The target was glycine cleavage system H protein: MSNVPTELKYALSHEWVRADGDGVYSVGITEHAQELLGDMVFVDLPEVGSDVSAGSDCAVAESVKAASDIYAPISGEIVAVNTELENSPELVNSAPYTDGWLFSIKAADESELDNLLDADAYLAAIEE

The starting design was an 87-residue minibinder: SGVRAEYLRKIREFFRDIQKFRKIARDPELIRRADELAERARELFVIFLELDEDDEEDREIIRELIRLARELRREIQELIRIAERQQ

The site centred on the target's strand residues Val41, Phe42, Asp44, Val60, Glu62 and Ala66, along with Asp39 and Val64 in loops and Glu86 and Asn87 in a helix. The binder met this mix of hydrophobic and acidic surface with Arg12, Phe15, Gln19 and Arg22 from helix 1, and Arg42, Phe45, Val46 and Leu49 from helix 2.

Structures and outcomes alike were computed rather than measured, with binding changes reflecting how a structure prediction model scored each interface. Each edit was made on the best design so far, called the parent sequence.

## Round 1: Phe45Val

Phe45Val, in helix 2, reduced predicted binding and was dropped. The phenylalanine had rested against the target's Val41 and Val64, whereas valine reached only Val41. The smaller side chain probably covered this hydrophobic patch less well.

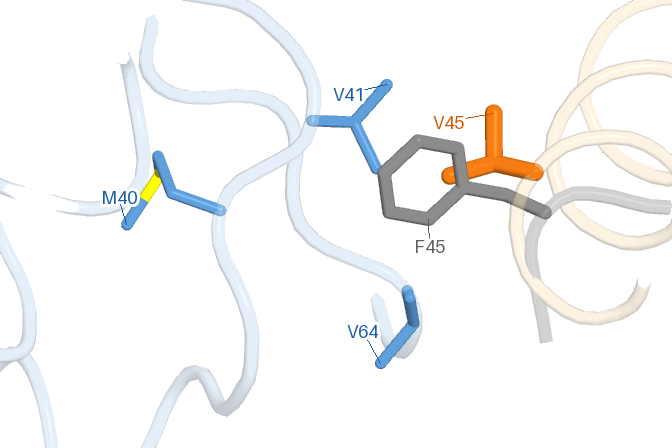
Phe45Val, with the old side chain in gray, the new one in orange and target residues Met40, Val41 and Val64 in blue. Only one of the repeated predictions is pictured each time, with dashes for its possible hydrogen bonds; the text goes by what most predictions agree on, which may be fewer bonds.

## Round 2: Ile11Val

Ile11Val, in helix 1, ranked higher and became the parent sequence. Both side chains only grazed the target's Val41, and elsewhere the binder's Arg42 lost its contact with target Ala66. These contacts did not explain the gain.

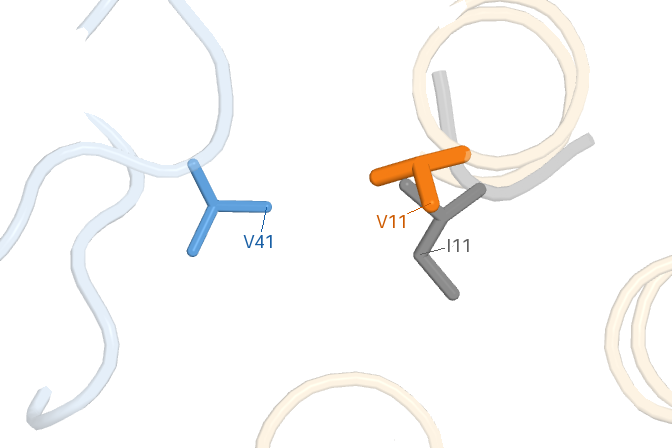
Ile11Val beside the target's Val41.

## Round 3: Phe15Thr

Phe15Thr was far inferior by the score. From helix 1, the ring had lain against the target's Val41, Phe42 and Glu62; with threonine, the binder could not be placed reliably. A small polar residue presumably could not replace that broad aromatic surface, and Phe15 stayed.

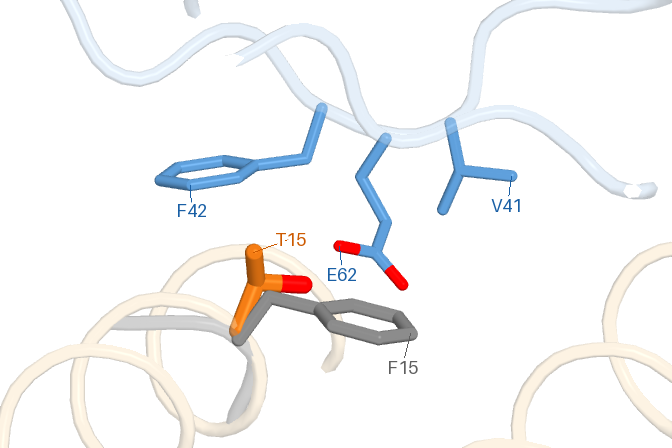
Phe15Thr overlaid on the parent's pose, with target Val41, Phe42 and Glu62.

## Round 4: Arg42Phe

The predicted effect of Arg42Phe, in helix 2, was strongly negative. Arginine had formed a salt bridge with target Glu62 while leaning on Val64. Phenylalanine touched the target's Asp39, Val41 and Val64 in a different binding pose, and the new packing apparently did not make up for the lost charge pair.

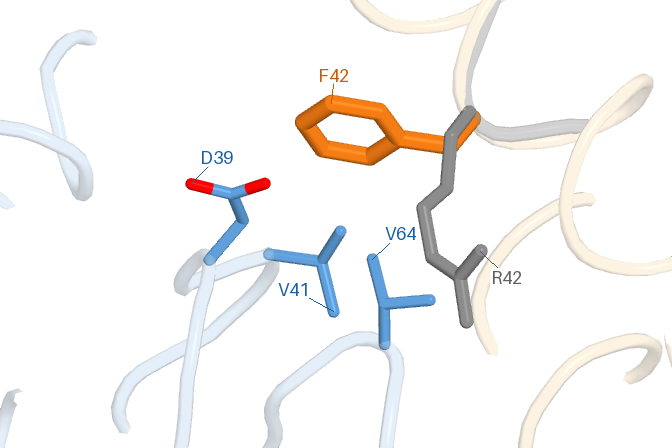
Arg42Phe with target Asp39, Val41 and Val64, the old binder superimposed on the variant's pose.

## Round 5: Val46Phe

Val46Phe ranked lower than the parent sequence. Valine had sat against the target's loop residue Val64, which the larger ring only brushed. The ring may have been unable to fit closely from this point on helix 2, and valine was retained.

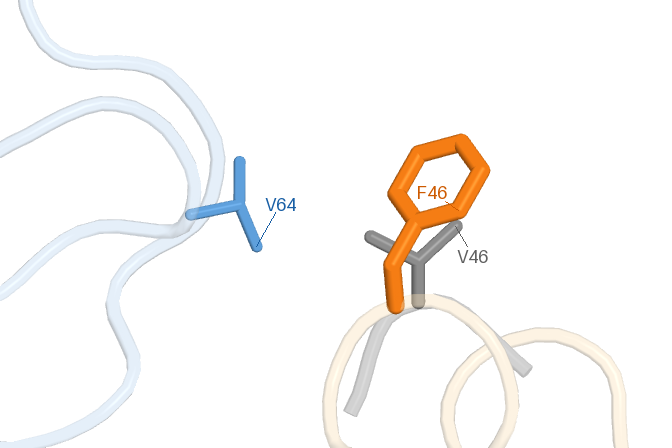
Val46Phe next to the target's Val64.

## Round 6: Arg42Gly

With Arg42Gly, predicted binding was sharply reduced. Glycine left no side chain to pair with target Glu62 or cover Val64, and no dependable pose emerged. Its flexibility could also have loosened helix 2.

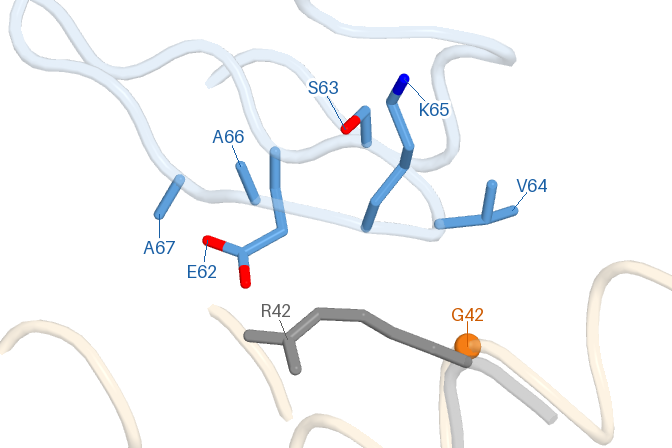
Arg42Gly and the target segment from Glu62 to Ala67.

## Round 7: Arg42Ile

Arg42Ile ranked far lower, and the binder's placement was uncertain. Isoleucine could in principle have supplied a hydrophobic partner for target Val64, but it had no charge to offer Glu62. That pointed to the salt bridge as the likely missing piece.

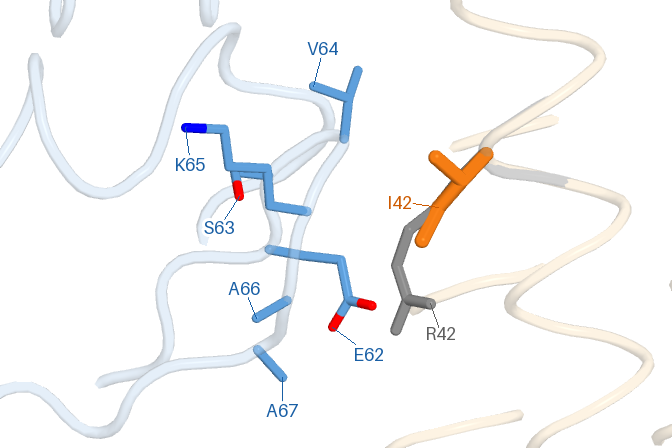
Arg42Ile laid onto the parent's pose, alongside target residues Glu62 to Ala67.

## Round 8: Phe45Ile

Phe45Ile had a large negative predicted effect. In this parent sequence the ring contacted target Val41, while the variant gave no trustworthy complex to inspect. Hydrophobicity alone seemed insufficient, since isoleucine, like valine, is branched near the backbone and lacks the reach of a flat ring.

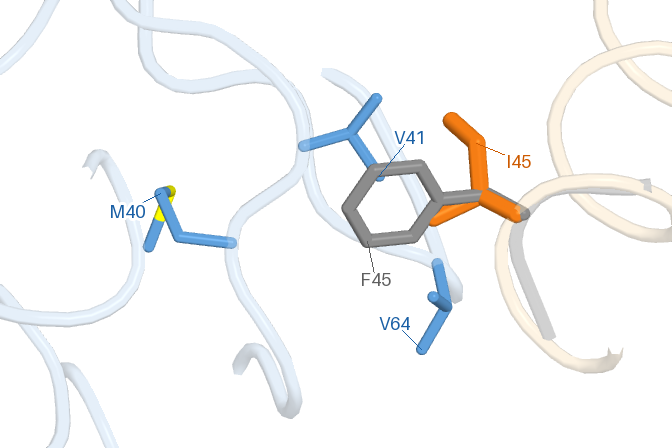
Phe45Ile superimposed on the parent's pose, with target Met40, Val41 and Val64.

## Round 9: Arg42Val

By the score, Arg42Val was greatly inferior. Arginine's hold on target Glu62 and Val64 gave way to an unresolved binding mode. Every replacement so far had removed a long, positively charged side chain, the simplest common explanation, and Arg42 remained.

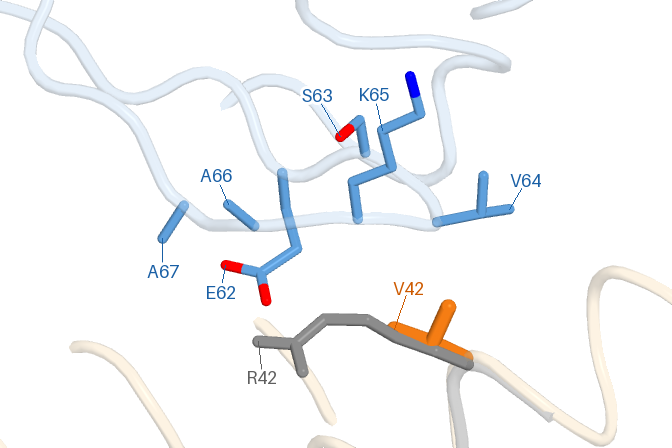
Arg42Val placed in the parent's pose, near target residues Glu62 to Ala67.

## Round 10: Arg12Asn

Arg12Asn, in helix 1, improved predicted binding and joined Val11 in the parent sequence. Arginine had packed against target Phe42 and Glu86, with hydrogen bonds to the Glu86 backbone and to Asn87. Asparagine kept just the Phe42 contact and the backbone hydrogen bond. A compact, neutral amide may have suited this spot better despite touching less of the target.

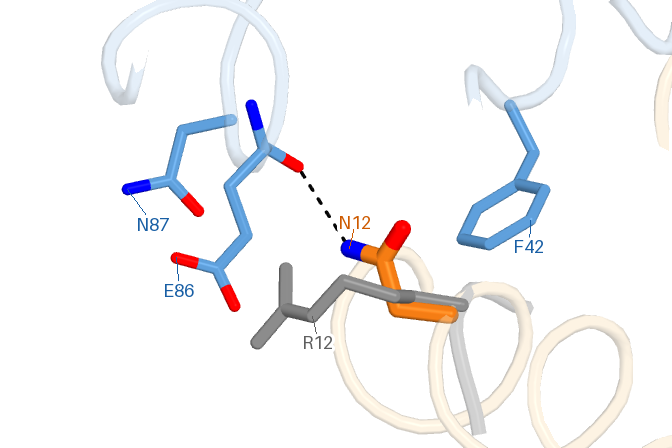
Arg12Asn with the target's Phe42, Glu86 and Asn87.

## Round 11: Phe45Pro

Phe45Pro ranked far below the parent sequence. The ring that had covered target Val41 was gone, and the model could not settle on a pose. Proline also lacks the backbone NH needed for helical hydrogen bonding, so it may have distorted helix 2.

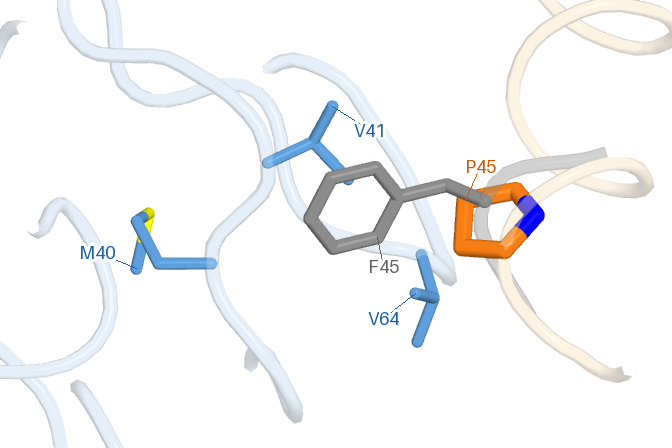
Phe45Pro overlaid on the parent's pose, beside target Met40, Val41 and Val64.

## Round 12: Phe15Tyr

Predicted binding was greatly reduced by Phe15Tyr. Tyrosine touched the same target residues as phenylalanine (Val41, Phe42 and Glu62), so the contacts did not account for the drop. One possibility was that the added hydroxyl was poorly accommodated in a closely packed site.

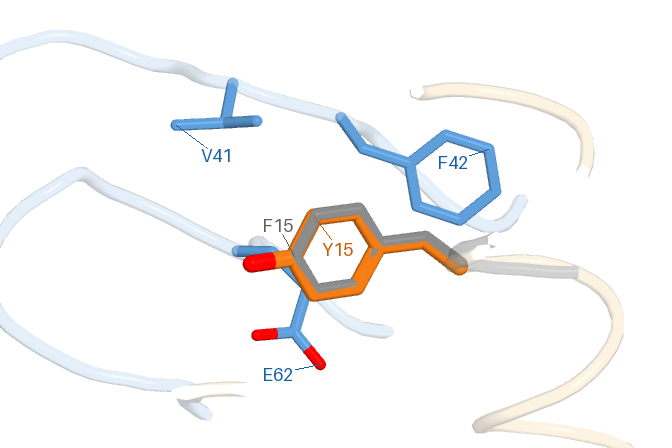
Phe15Tyr among target residues Val41, Phe42 and Glu62.

## Round 13: Gln19Met

Gln19Met, in helix 1, left predicted binding essentially unchanged and was not kept. Methionine preserved glutamine's contacts with target Asp44 and Val60 and also reached Phe42 and Glu62. Touching more of the strands brought no evident benefit.

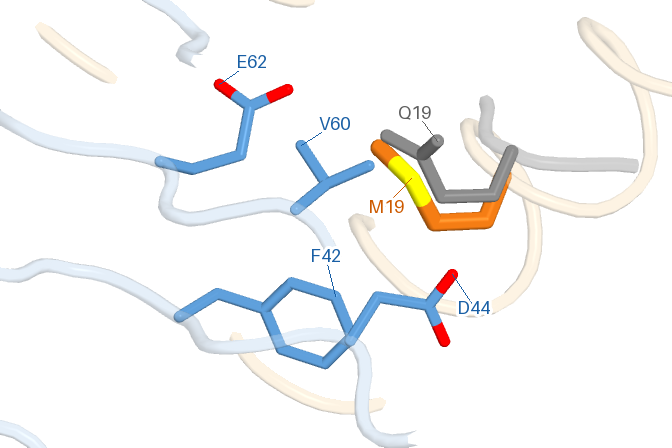
Gln19Met with target Phe42, Asp44, Val60 and Glu62.

## Round 14: Asn12Gln

Asn12Gln ranked about level with the parent sequence, so asparagine stayed. In place of the contact with target Phe42 and the hydrogen bond to the Glu86 backbone, glutamine bonded to the Val41 backbone and rested against Glu86. The two amides appeared to offer comparable ways of engaging the target's main chain.

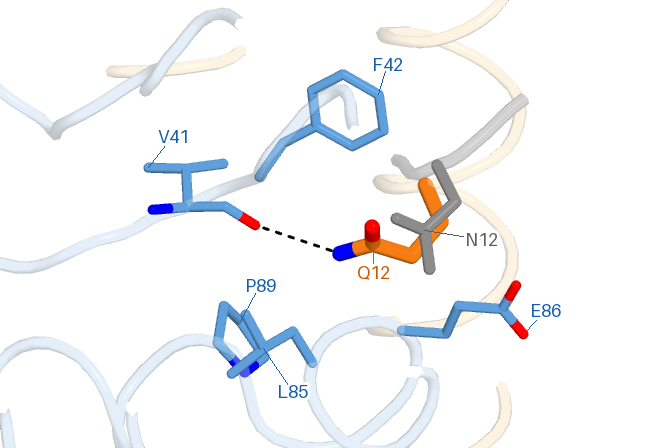
Asn12Gln with target Val41, Phe42, Leu85, Glu86 and Pro89.

## Round 15: Asp17Glu

The predicted effect of Asp17Glu was roughly neutral, and the edit was not carried forward. Neither residue made a lasting contact with the target from this helix 1 position, and the charge was preserved, which fitted the result.

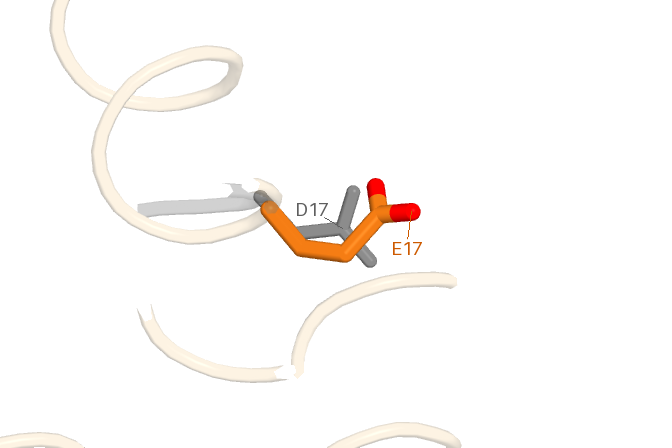
Asp17Glu, with no target residue near enough to be drawn.

## Round 16: Asn12Lys

Asn12Lys was inferior by the score. Lysine still touched target Phe42, but exchanged the hydrogen bond to the Glu86 backbone for a salt bridge with that residue's side chain. Together with arginine and glutamine, this suggested that the position preferred a neutral amide to a long cation, even beside an acid.

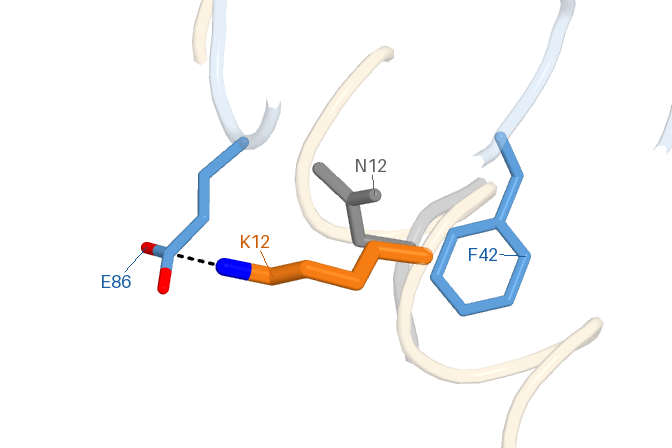
Asn12Lys beside the target's Phe42 and Glu86.

## Round 17: Phe45Met

Phe45Met reduced predicted binding steeply. Methionine maintained contact with target Val41, and the binder's Arg42 even gained a hydrogen bond to the target's Ser63 backbone and a contact with Ala66. The contacts left the loss unexplained, although all the replacements at position 45 were consistent with a need for the rigid aromatic ring.

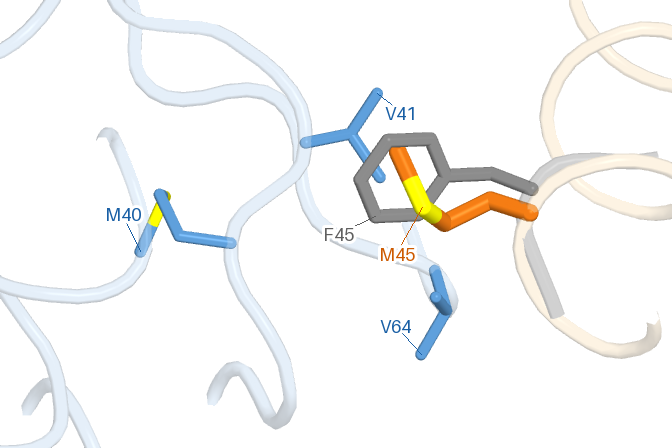
Phe45Met with target Met40, Val41 and Val64.

## Round 18: Leu8Gln

Leu8Gln, in helix 1, was superior by the score and was adopted. Leucine had only skimmed target Asn87, whereas glutamine packed against Asn87 and Pro89 and hydrogen bonded to the Val41 backbone. Its amide probably helped by supplying a main-chain partner that leucine could not.

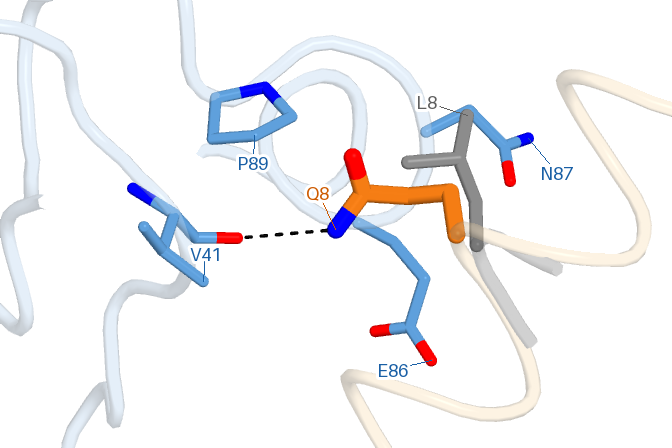
Leu8Gln with target Val41, Glu86, Asn87 and Pro89.

## The resulting design and the target's preferences

The best design carried Leu8Gln, Ile11Val and Arg12Asn, and ranked far higher than the start: SGVRAEYQRKVNEFFRDIQKFRKIARDPELIRRADELAERARELFVIFLELDEDDEEDREIIRELIRLARELRREIQELIRIAERQQ

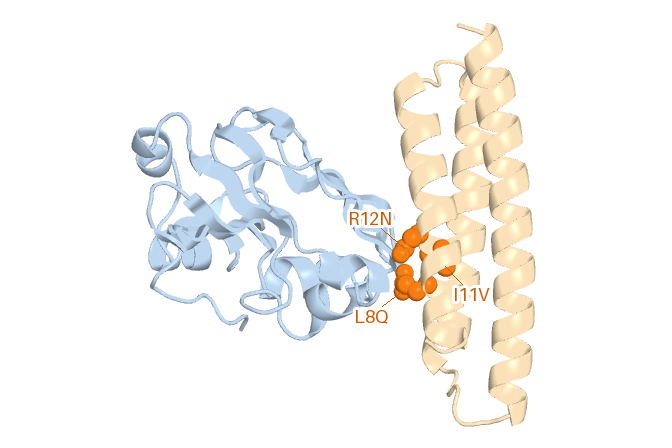
The whole final complex, with the target in pale blue, the binder in pale orange and the side chains changed from the start as orange spheres.

The predictions favored a binder built around Phe15 over the target's Val41 and Phe42, Phe45 against Val41, and Arg42 pairing with Glu62 while lying along Val64 and Ala66. None of these binder positions tolerated the substitutions tried, even tyrosine at 15 or methionine at 45. At binder position 46, compact valine was preferred to phenylalanine.

Toward the target's Glu86 and Asn87, the predictions favored neutral amides that hydrogen bonded to its backbone: glutamine at binder position 8, and asparagine or glutamine at 12. Valine was preferred at 11 for no clear reason, while 19 accepted glutamine or methionine. The final model also had salt bridges from binder Arg16 to target Glu86 and binder Arg22 to target Glu62, plus binder Leu49 against target Asp39, but no edit tested their importance.

For predicted binding, the changes to avoid were replacing either interface phenylalanine, giving up the charge at 42, adding bulk at 46 and placing a long positive side chain at 12.